The target, an ASCH domain-containing protein from Desulfurella: MIAKENLKTIICQKAQDLEVGQYLDIRSYKRNRSVLLVRLQDSYRLIENGFRKLDINLDFDGLKAILKIIERIEFPRSHTIRIYKMDNFDETKMNLKRKKL

The starting binder, a nanobody: QVQLVESGGGSVQAGGSLRLSCVASGDTFRLHRFGWFRQAPGKEREGVAALLRIVDRTYYADSVKGRFTVSLDNAKNTVYLQMNSLKPEDTALYYCAASESLLVGGRAFRSFDYWGQGTQVTVSA

This is the structural model for those sequences.
């Protein structure tokens, strides 16, 4: 419970610090599920690739709304979650597996 | 692409009810937000109700809260607007709209990509 609440707060804080074109790469501990959160001019693009597949545009308040659902679906246990801040989102590379970060 | 077709408009006396339907066809799986809008003669178009599929949230204009309900039947790709306790001020051409973007709160009524042709609702005193 606390880890899920902390995860949403941490993701929201990091999302506000993104510059346009930067993104968050959010992964399960085993790196087999991912959520990418790309900063756009006045919005975000969220790309979910795990138990569910989703690719959607949303604003910050929409991000807060969907994160509760994403935490339940993709990160059902309050374990270590991997979060990386990345530069220069490139759609041609978004499906690459990350082995080590 | 996506087509939206409204139906269920008509004339009713004040205090009555109507249910509007909006059937979506085409590439509907990408539609994440639906809206109902209305425009009375000589007035600007205004948002009435919005429904966010993925987060299962609804929003209403203050003027219709408690009287109108928006809902979605995913199996039929149909969005409904149940309008109860109708007032003469509800007289307008009602439009269905849809978007691929998730916007919440006050922005839930912004930036719709697809629009229907409208259905007339007339409420007599």
């Amino acid at each position: 419970m606390i880890a899920k609440e902390n995860l949403k707060t941490i993701i929201c804080q990091k999302a506000q610090d993104l510059e346009v074109g930067q993104y968050l790469d959010i992964r399960s501990y085993k790196r087999n599920r991912s959520v990418l959160l790309v900063r756009l001019q006045d919005s975000y693009r969220l790309i979910e690739n795990g138990f569910r597949k989703l690719d959607i545009n949303l604003d910050f308040d929409g991000l807060k709304a969907i994160l509760k659902i994403i935490e339940r679906i993709e990160f059902p246990r309050s374990h270590t979650i991997r979060i990386y801040k990345m530069d220069n989102f490139d759609e041609t590379k978004m499906n690459l597996k990350r082995k080590k970060l | 692409q996506v087509q939206l077709v409204e139906s269920g408009g008509g004339s009713v006396q004040a205090g009555g009810s109507l249910r509007l339907s909006c059937v979506a066809s085409g590439d509907t799986f990408r539609l994440h937000r639906f809206g109902w809008f209305r425009q009375a003669p000589g007035k600007e178009r205004e948002g009435v109700a919005a429904l966010l599929r993925i987060v299962d949230r609804t929003y209403y204009a203050d003027s219709v809260k408690g009287r109108f309900t928006v809902s979605l039947d995913n199996a039929k790709n149909t969005v409904y607007l149940q309008m109860n306790s109708l007032k003469p001020e509800d007289t307008a051409l009602y439009y269905c709209a849809a978007s691929e973007s998730l916007l919440v709160g006050g922005r839930a009524f912004r930036s719709f990509d697809y629009w229907g042709q409208g259905t007339q609702v007339t409420v007599s005193a």

The target site comprises strand residues Arg52, Leu54, Ile56, Asn57 and Leu58, loop residue Asp59, and helical residues Asp61, Gly62, Ala65, Ile66 and Ile69. Numbering is sequential along each chain, without antibody conventions. All structures and binding outcomes here are computed, not measured. Each variant is compared with the parent sequence, the best design so far.

## Variant 1

In the binder's CDR3, Ser101 grazes target Asn57, Val104 packs against Asp61 and Gly62, and Arg107 forms a salt bridge with Asp59. With Ser101 to Leu, Val104 to His and Arg107 to Tyr, is predicted binding stronger or weaker?

Result: Weaker, with no reliable pose. Losing the charge pair may contribute.

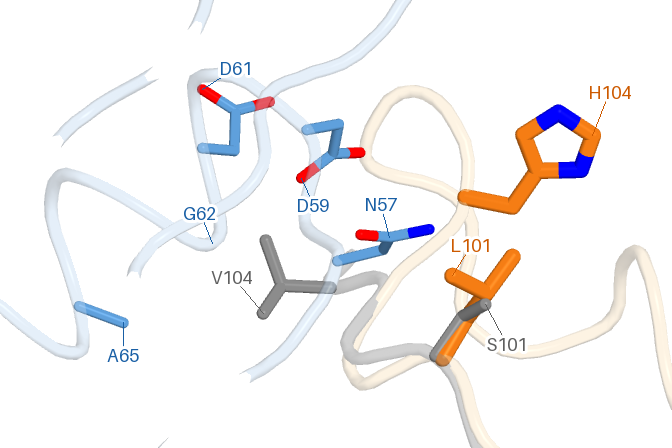
Val104 to His and Ser101 to Leu, overlaid on the parent's pose near target Asn57, Asp59 and Asp61, with old side chains gray, new ones orange and target residues blue. Dashes in these pictures mark polar contacts in a single prediction; the discussion ignores those that don't recur across predictions.

## Variant 2

In CDR2, binder Ile54 touches target Leu54 and Ile66, and Arg57 touches Ala65. CDR3's Leu102 contacts Ile56, Leu58, Gly62 and Ile66 and hydrogen-bonds to Asn57, backbone to backbone. How would Ile54 to Trp, Arg57 to Tyr and Leu102 to Met fare?

Result: Likely worse than the parent sequence. No dependable pose emerges; the aromatic rings may be too bulky.

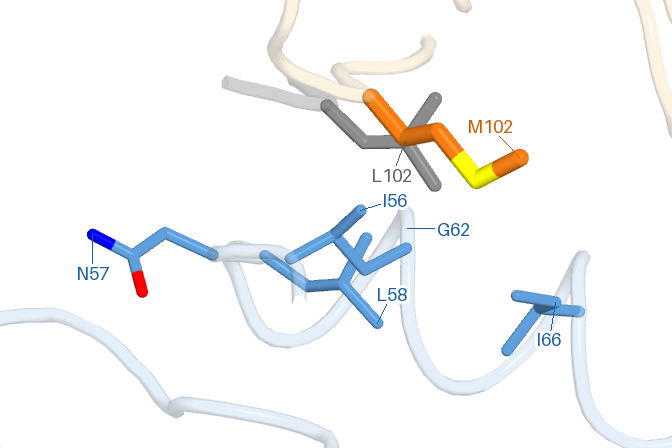
Leu102 to Met beside target Ile56, Leu58 and Ile66.

## Variant 3

The binder's CDR1 residue His32 rests on target Ile56, and Val104 on Asp61 and Gly62. True or false: His32 to Arg with Val104 to Pro strengthens predicted binding.

Result: False; it weakens, and the pose is uncertain. Arginine may suit the hydrophobic Ile56 poorly, or proline may constrain the loop.

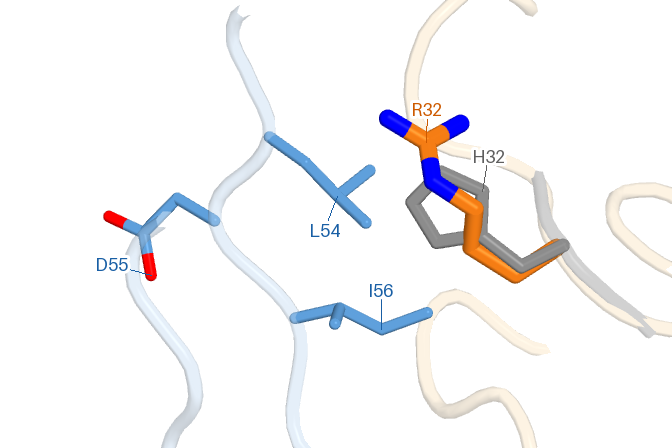
His32 to Arg, overlaid on the parent's pose near target Leu54, Asp55 and Ile56.

## Variant 4

Binder Val55, in CDR2, lies against the target helix at Ala65, Ile66 and Ile69, while Leu102 spans strand and helix. With Val55 to Gln and Leu102 to Val, does the modelled hold remain as good?

Result: No, it holds less well, without a trustworthy pose. Glutamine is polar for this patch, and valine may lack leucine's reach.

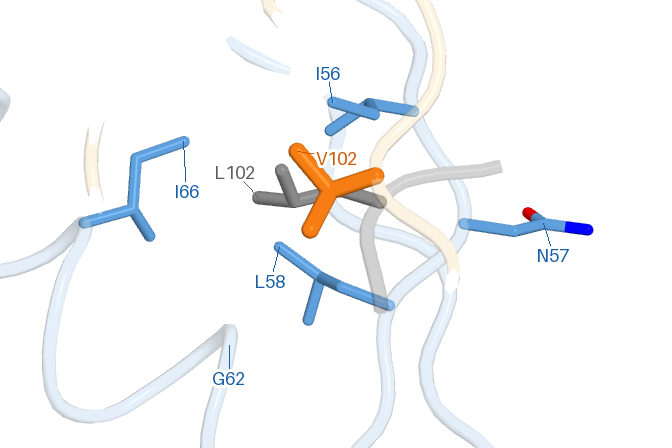
Leu102 to Val among target Ile56, Leu58 and Ile66.

## Variant 5

Binder Val55 meets the helix, Leu102 both strand and helix, and Leu103 target Asp59. Can Val55 to Ile, Leu102 to Tyr and Leu103 to Lys out-bind the parent sequence in the prediction?

Result: No, the variant falls short and cannot be placed reliably. Lysine could complement Asp59, but tyrosine may fit leucine's space poorly.

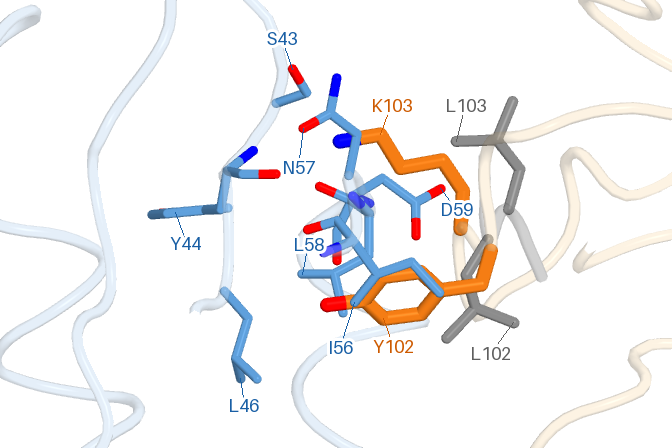
Leu102 to Tyr and Leu103 to Lys, overlaid on the parent's pose near target Ile56, Leu58 and Asp59.

## Variant 6

Binder Ser101 brushes target Asn57, and Val104 sits against Asp61 and Gly62. Would you expect Ser101 to Val with Val104 to Gly to loosen the hold?

Result: No, the predicted hold tightens greatly, and both swaps carry forward. Val101 packs against Asn57, while the backbones of Gly104 and Leu102 gain hydrogen bonds to Asp59. Glycine's small size and flexibility may let the loop settle closer, though neither swap is tested alone.

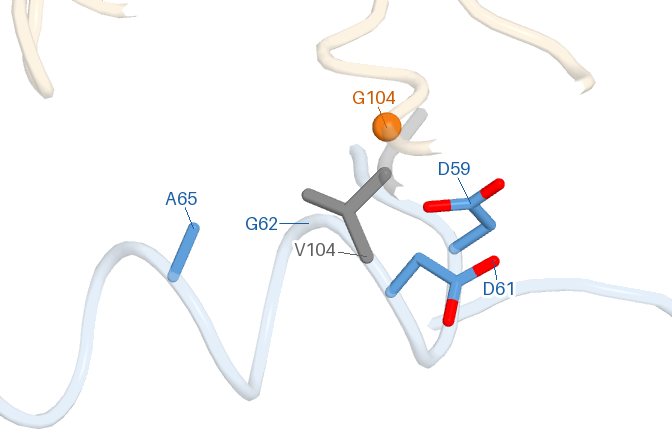
Val104 to Gly near target Asp59, Asp61 and Gly62.

## Variant 7

Binder Val101 contacts target Asn57, and Arg107 now pairs with Asp59 and Asp61. Do Val101 to His and Arg107 to Tyr make a stronger or weaker predicted binder?

Result: Much weaker, with no credible pose. Tyrosine cannot replace arginine's positive charge, a plausible cost, but histidine may share the blame.

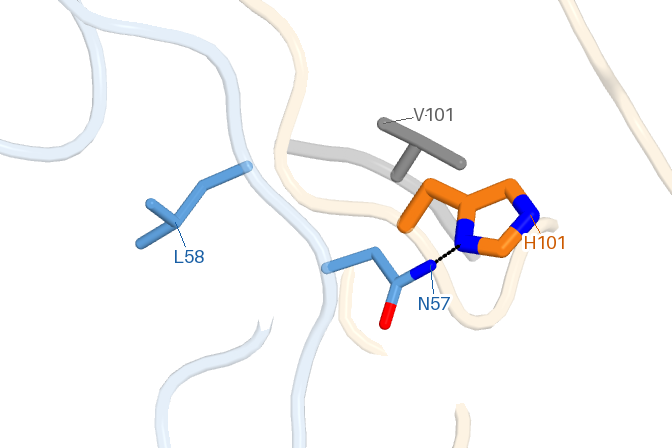
Val101 to His beside target Asn57 and Leu58.

## Variant 8

Phe29, in the binder's CDR1, makes no steady target contact; Val55 touches Ala65, Ile66 and Ile69. How would Phe29 to Ser with Val55 to Ala compare with the parent sequence?

Result: Likely better, and both swaps are kept. Ala55 retains Ala65 and Ile66 but leaves Ile69, and Leu102 picks up Ile66. A smaller side chain may seat the binder better against the helix. Ser29 stays off the target, so its role is unclear.

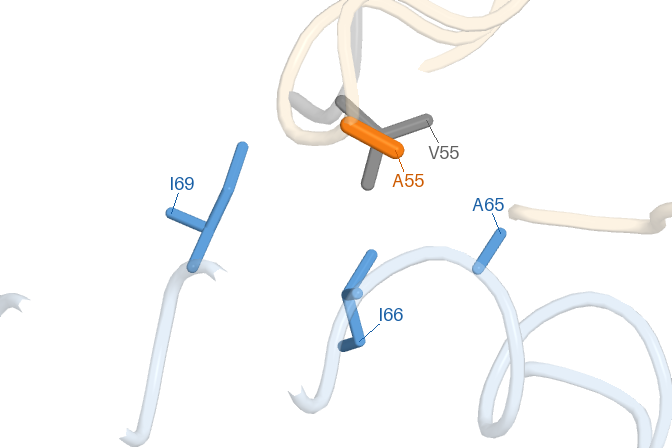
Val55 to Ala facing target Ala65, Ile66 and Ile69.

## Variant 9

In CDR3, binder Gly106 skims target Asp61, and Ala108 has no lasting contact. True or false: Gly106 to Lys with Ala108 to Pro improves predicted binding.

Result: False; it gets far weaker. Lys106 makes a backbone hydrogen bond to Asp61, and Pro108 stays clear of the target. These contacts do not explain the drop; the loop may have lost useful flexibility.

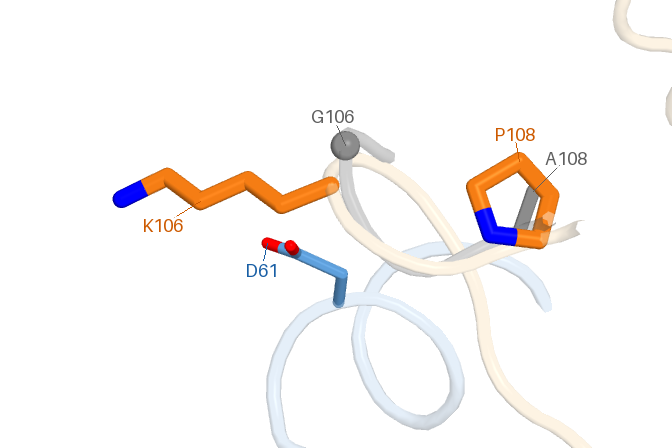
Gly106 to Lys and Ala108 to Pro, with target Asp61.

## Variant 10

Binder Ala55 touches target Ala65 and Ile66, and Val101 touches Asn57. After the reversions Ala55 to Val and Val101 to Ser, is the predicted hold as good as before?

Result: No, it is weaker. Ser101 still meets Asn57, Val55 regains Ile69 and Leu103 adds Leu58, but binder Ile54 loses target Ile56. Extra bulk at 55 may nudge CDR2 off the strand.

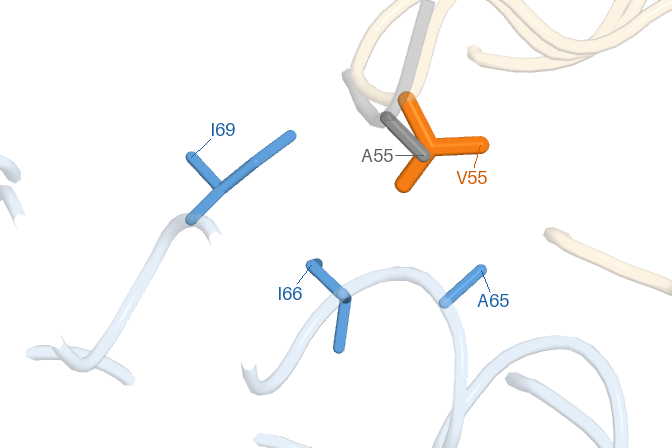
Ala55 to Val against target Ala65, Ile66 and Ile69.

## Variant 11

Binder Ile54 contacts target Leu54, Ile56 and Ile66; Ala55 rests on the helix; Leu102 touches Leu58, Gly62 and Ile66 and bonds to the target backbone. Can Ile54 to Asp, Ala55 to Leu and Leu102 to Val beat the parent's predicted binding?

Result: No, they fall far short, leaving the pose unresolved. A charge among hydrophobic residues is probably costly, though all three swaps are suspects.

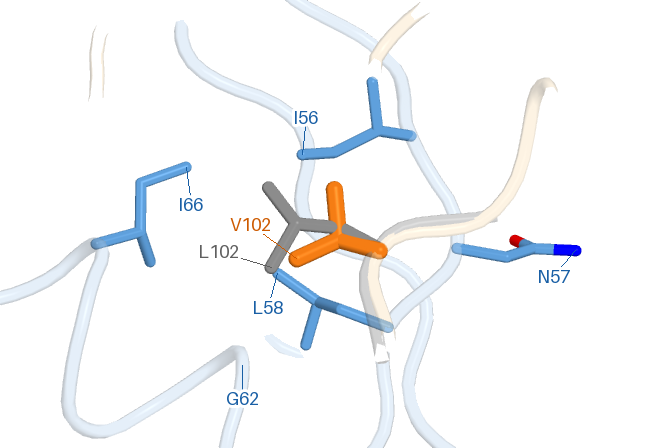
Leu102 to Val near target Asn57, Leu58 and Ile66.

## Variant 12

Binder Ala55 sits on target Ala65 and Ile66, and Gly106 lightly touches Asp61. Would you expect Ala55 to Ile with Gly106 to Ser to loosen the hold?

Result: Yes, the modelled hold loosens sharply. Ile55 reaches Ile69, but Leu102 loses Ile66, and Ser106 has no steady contact. Either position may prefer its smaller residue.

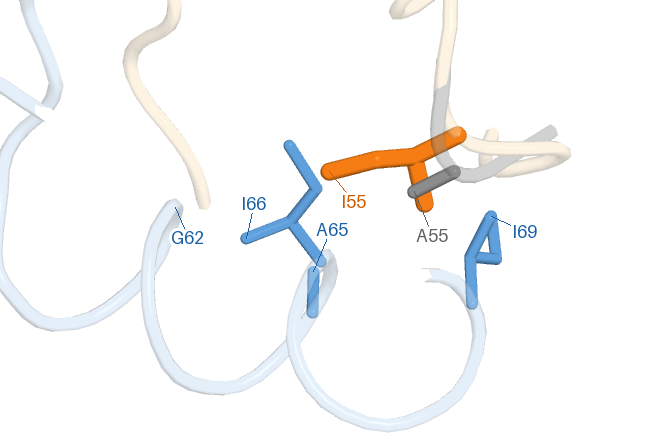
Ala55 to Ile beside target Ala65, Ile66 and Ile69.

## Variant 13

Binder Ala55 faces the helix, Val101 meets target Asn57, and Gly104's backbone bonds to Asp59. With Ala55 to Trp, Val101 to Gln and Gly104 to Asp, is predicted binding stronger or weaker?

Result: Far weaker, with no convincing pose. Tryptophan may crowd the helix, and aspartate may be repelled by Asp59 and Asp61.

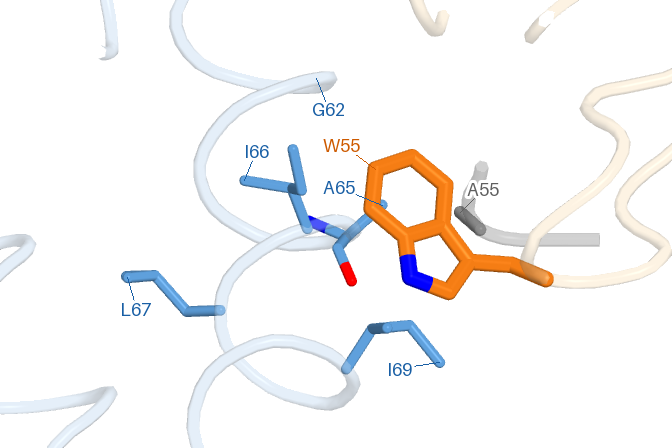
Ala55 to Trp near target Ala65, Ile66 and Ile69.

## Variant 14

Binder His32 leans on target Ile56, and Ala55 on Ala65 and Ile66. How would His32 to Met with Ala55 to Leu fare?

Result: Likely much worse than the parent sequence. Met32 keeps Ile56 and Leu55 adds Ile69, but Ile54 loses Ile56 and Leu102 loses Ile66. Bulk at 55 again seems to displace other contacts, although methionine may contribute.

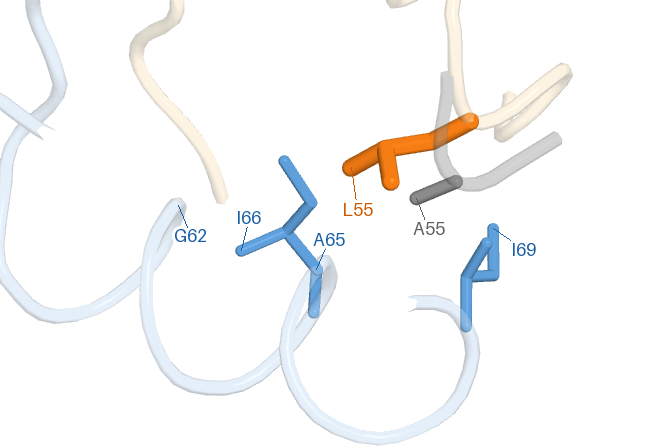
Ala55 to Leu against target Ala65, Ile66 and Ile69.

## Variant 15

In the binder, CDR2's Arg53 has no steady contact, Ile54 touches target Leu54, Ile56 and Ile66, and CDR3's Glu100 grazes Asn57. True or false: Arg53 to Pro, Ile54 to Leu and Glu100 to Thr strengthen predicted binding.

Result: True, and all three carry forward. Pro53 stays off the target, and Thr100 still grazes Asn57. The new leucine keeps target Leu54 and Ile56, but it and Leu102 both lose Ile66. Contacts alone do not explain the gain; proline may steady CDR2, or removing glutamate may ease repulsion from the acidic site.

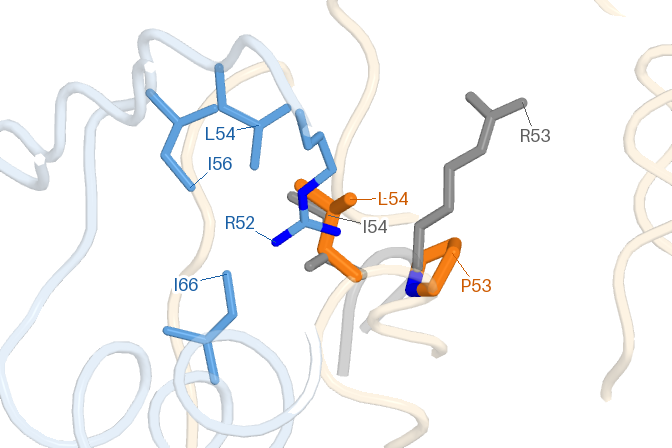
Ile54 to Leu and Arg53 to Pro near target Leu54, Ile56 and Ile66.

## Variant 16

Binder Val101 packs against target Asn57, and Leu103 against Asp59. With Val101 to Ser and Leu103 to Phe, does the predicted hold remain as good?

Result: Yes, about the same, so the parent sequence stays. Ser101 hydrogen-bonds to Asn57, Phe103 adds Leu58, and Arg107 gains packing on Asp59 and a bond to target Asp42's backbone. However, binder Leu54 loses Ile56, and Leu102 loses Leu58 and its Asp59 bond. Gains and losses appear to cancel.

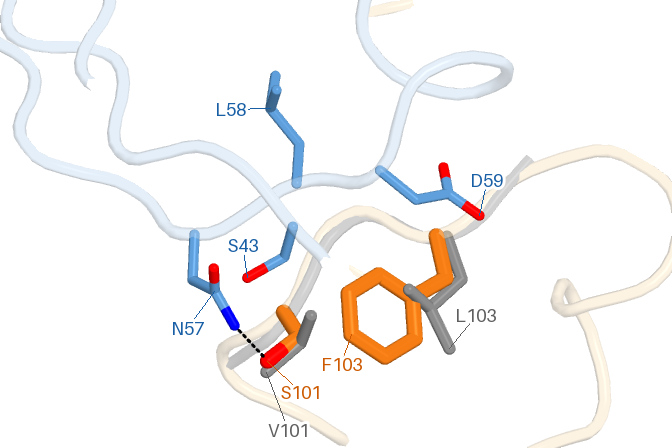
Leu103 to Phe and Val101 to Ser near target Asn57, Leu58 and Asp59.

## What the target favors

Variant 15 is the best overall, with a confidently modelled interface and far better predicted binding than the start: QVQLVESGGGSVQAGGSLRLSCVASGDTSRLHRFGWFRQAPGKEREGVAALLPLADRTYYADSVKGRFTVSLDNAKNTVYLQMNSLKPEDTALYYCAASTVLLGGGRAFRSFDYWGQGTQVTVSA

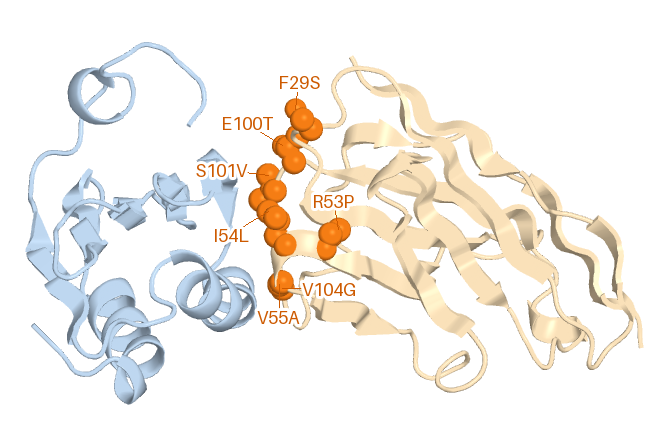
The final complex, target pale blue and binder pale orange, with side chains changed from the start as orange spheres.

Because every variant combines swaps, single-position preferences are inferences. The predictions favor a CDR3 that hydrogen-bonds along the target backbone at Asn57 and Asp59, with Leu102 against Leu58 and Gly62, a flexible Gly104, and a positive Arg107 paired with Asp59. Valine or serine at 101 and leucine or phenylalanine at 103 can serve, at least in the pairings tried.

On the strand, the predictions favor binder Leu54, an aliphatic side chain, against target Leu54 and Ile56, with His32 also on Ile56. On the helix, they favor a small Ala55 against Ala65 and Ile66, with binder Arg57 also on Ala65.

They argue against enlarging 55 to reach Ile69, replacing Leu102, Gly106 or Arg107, and placing aspartate at 54 or 104. Added contacts alone do not promise better predicted binding.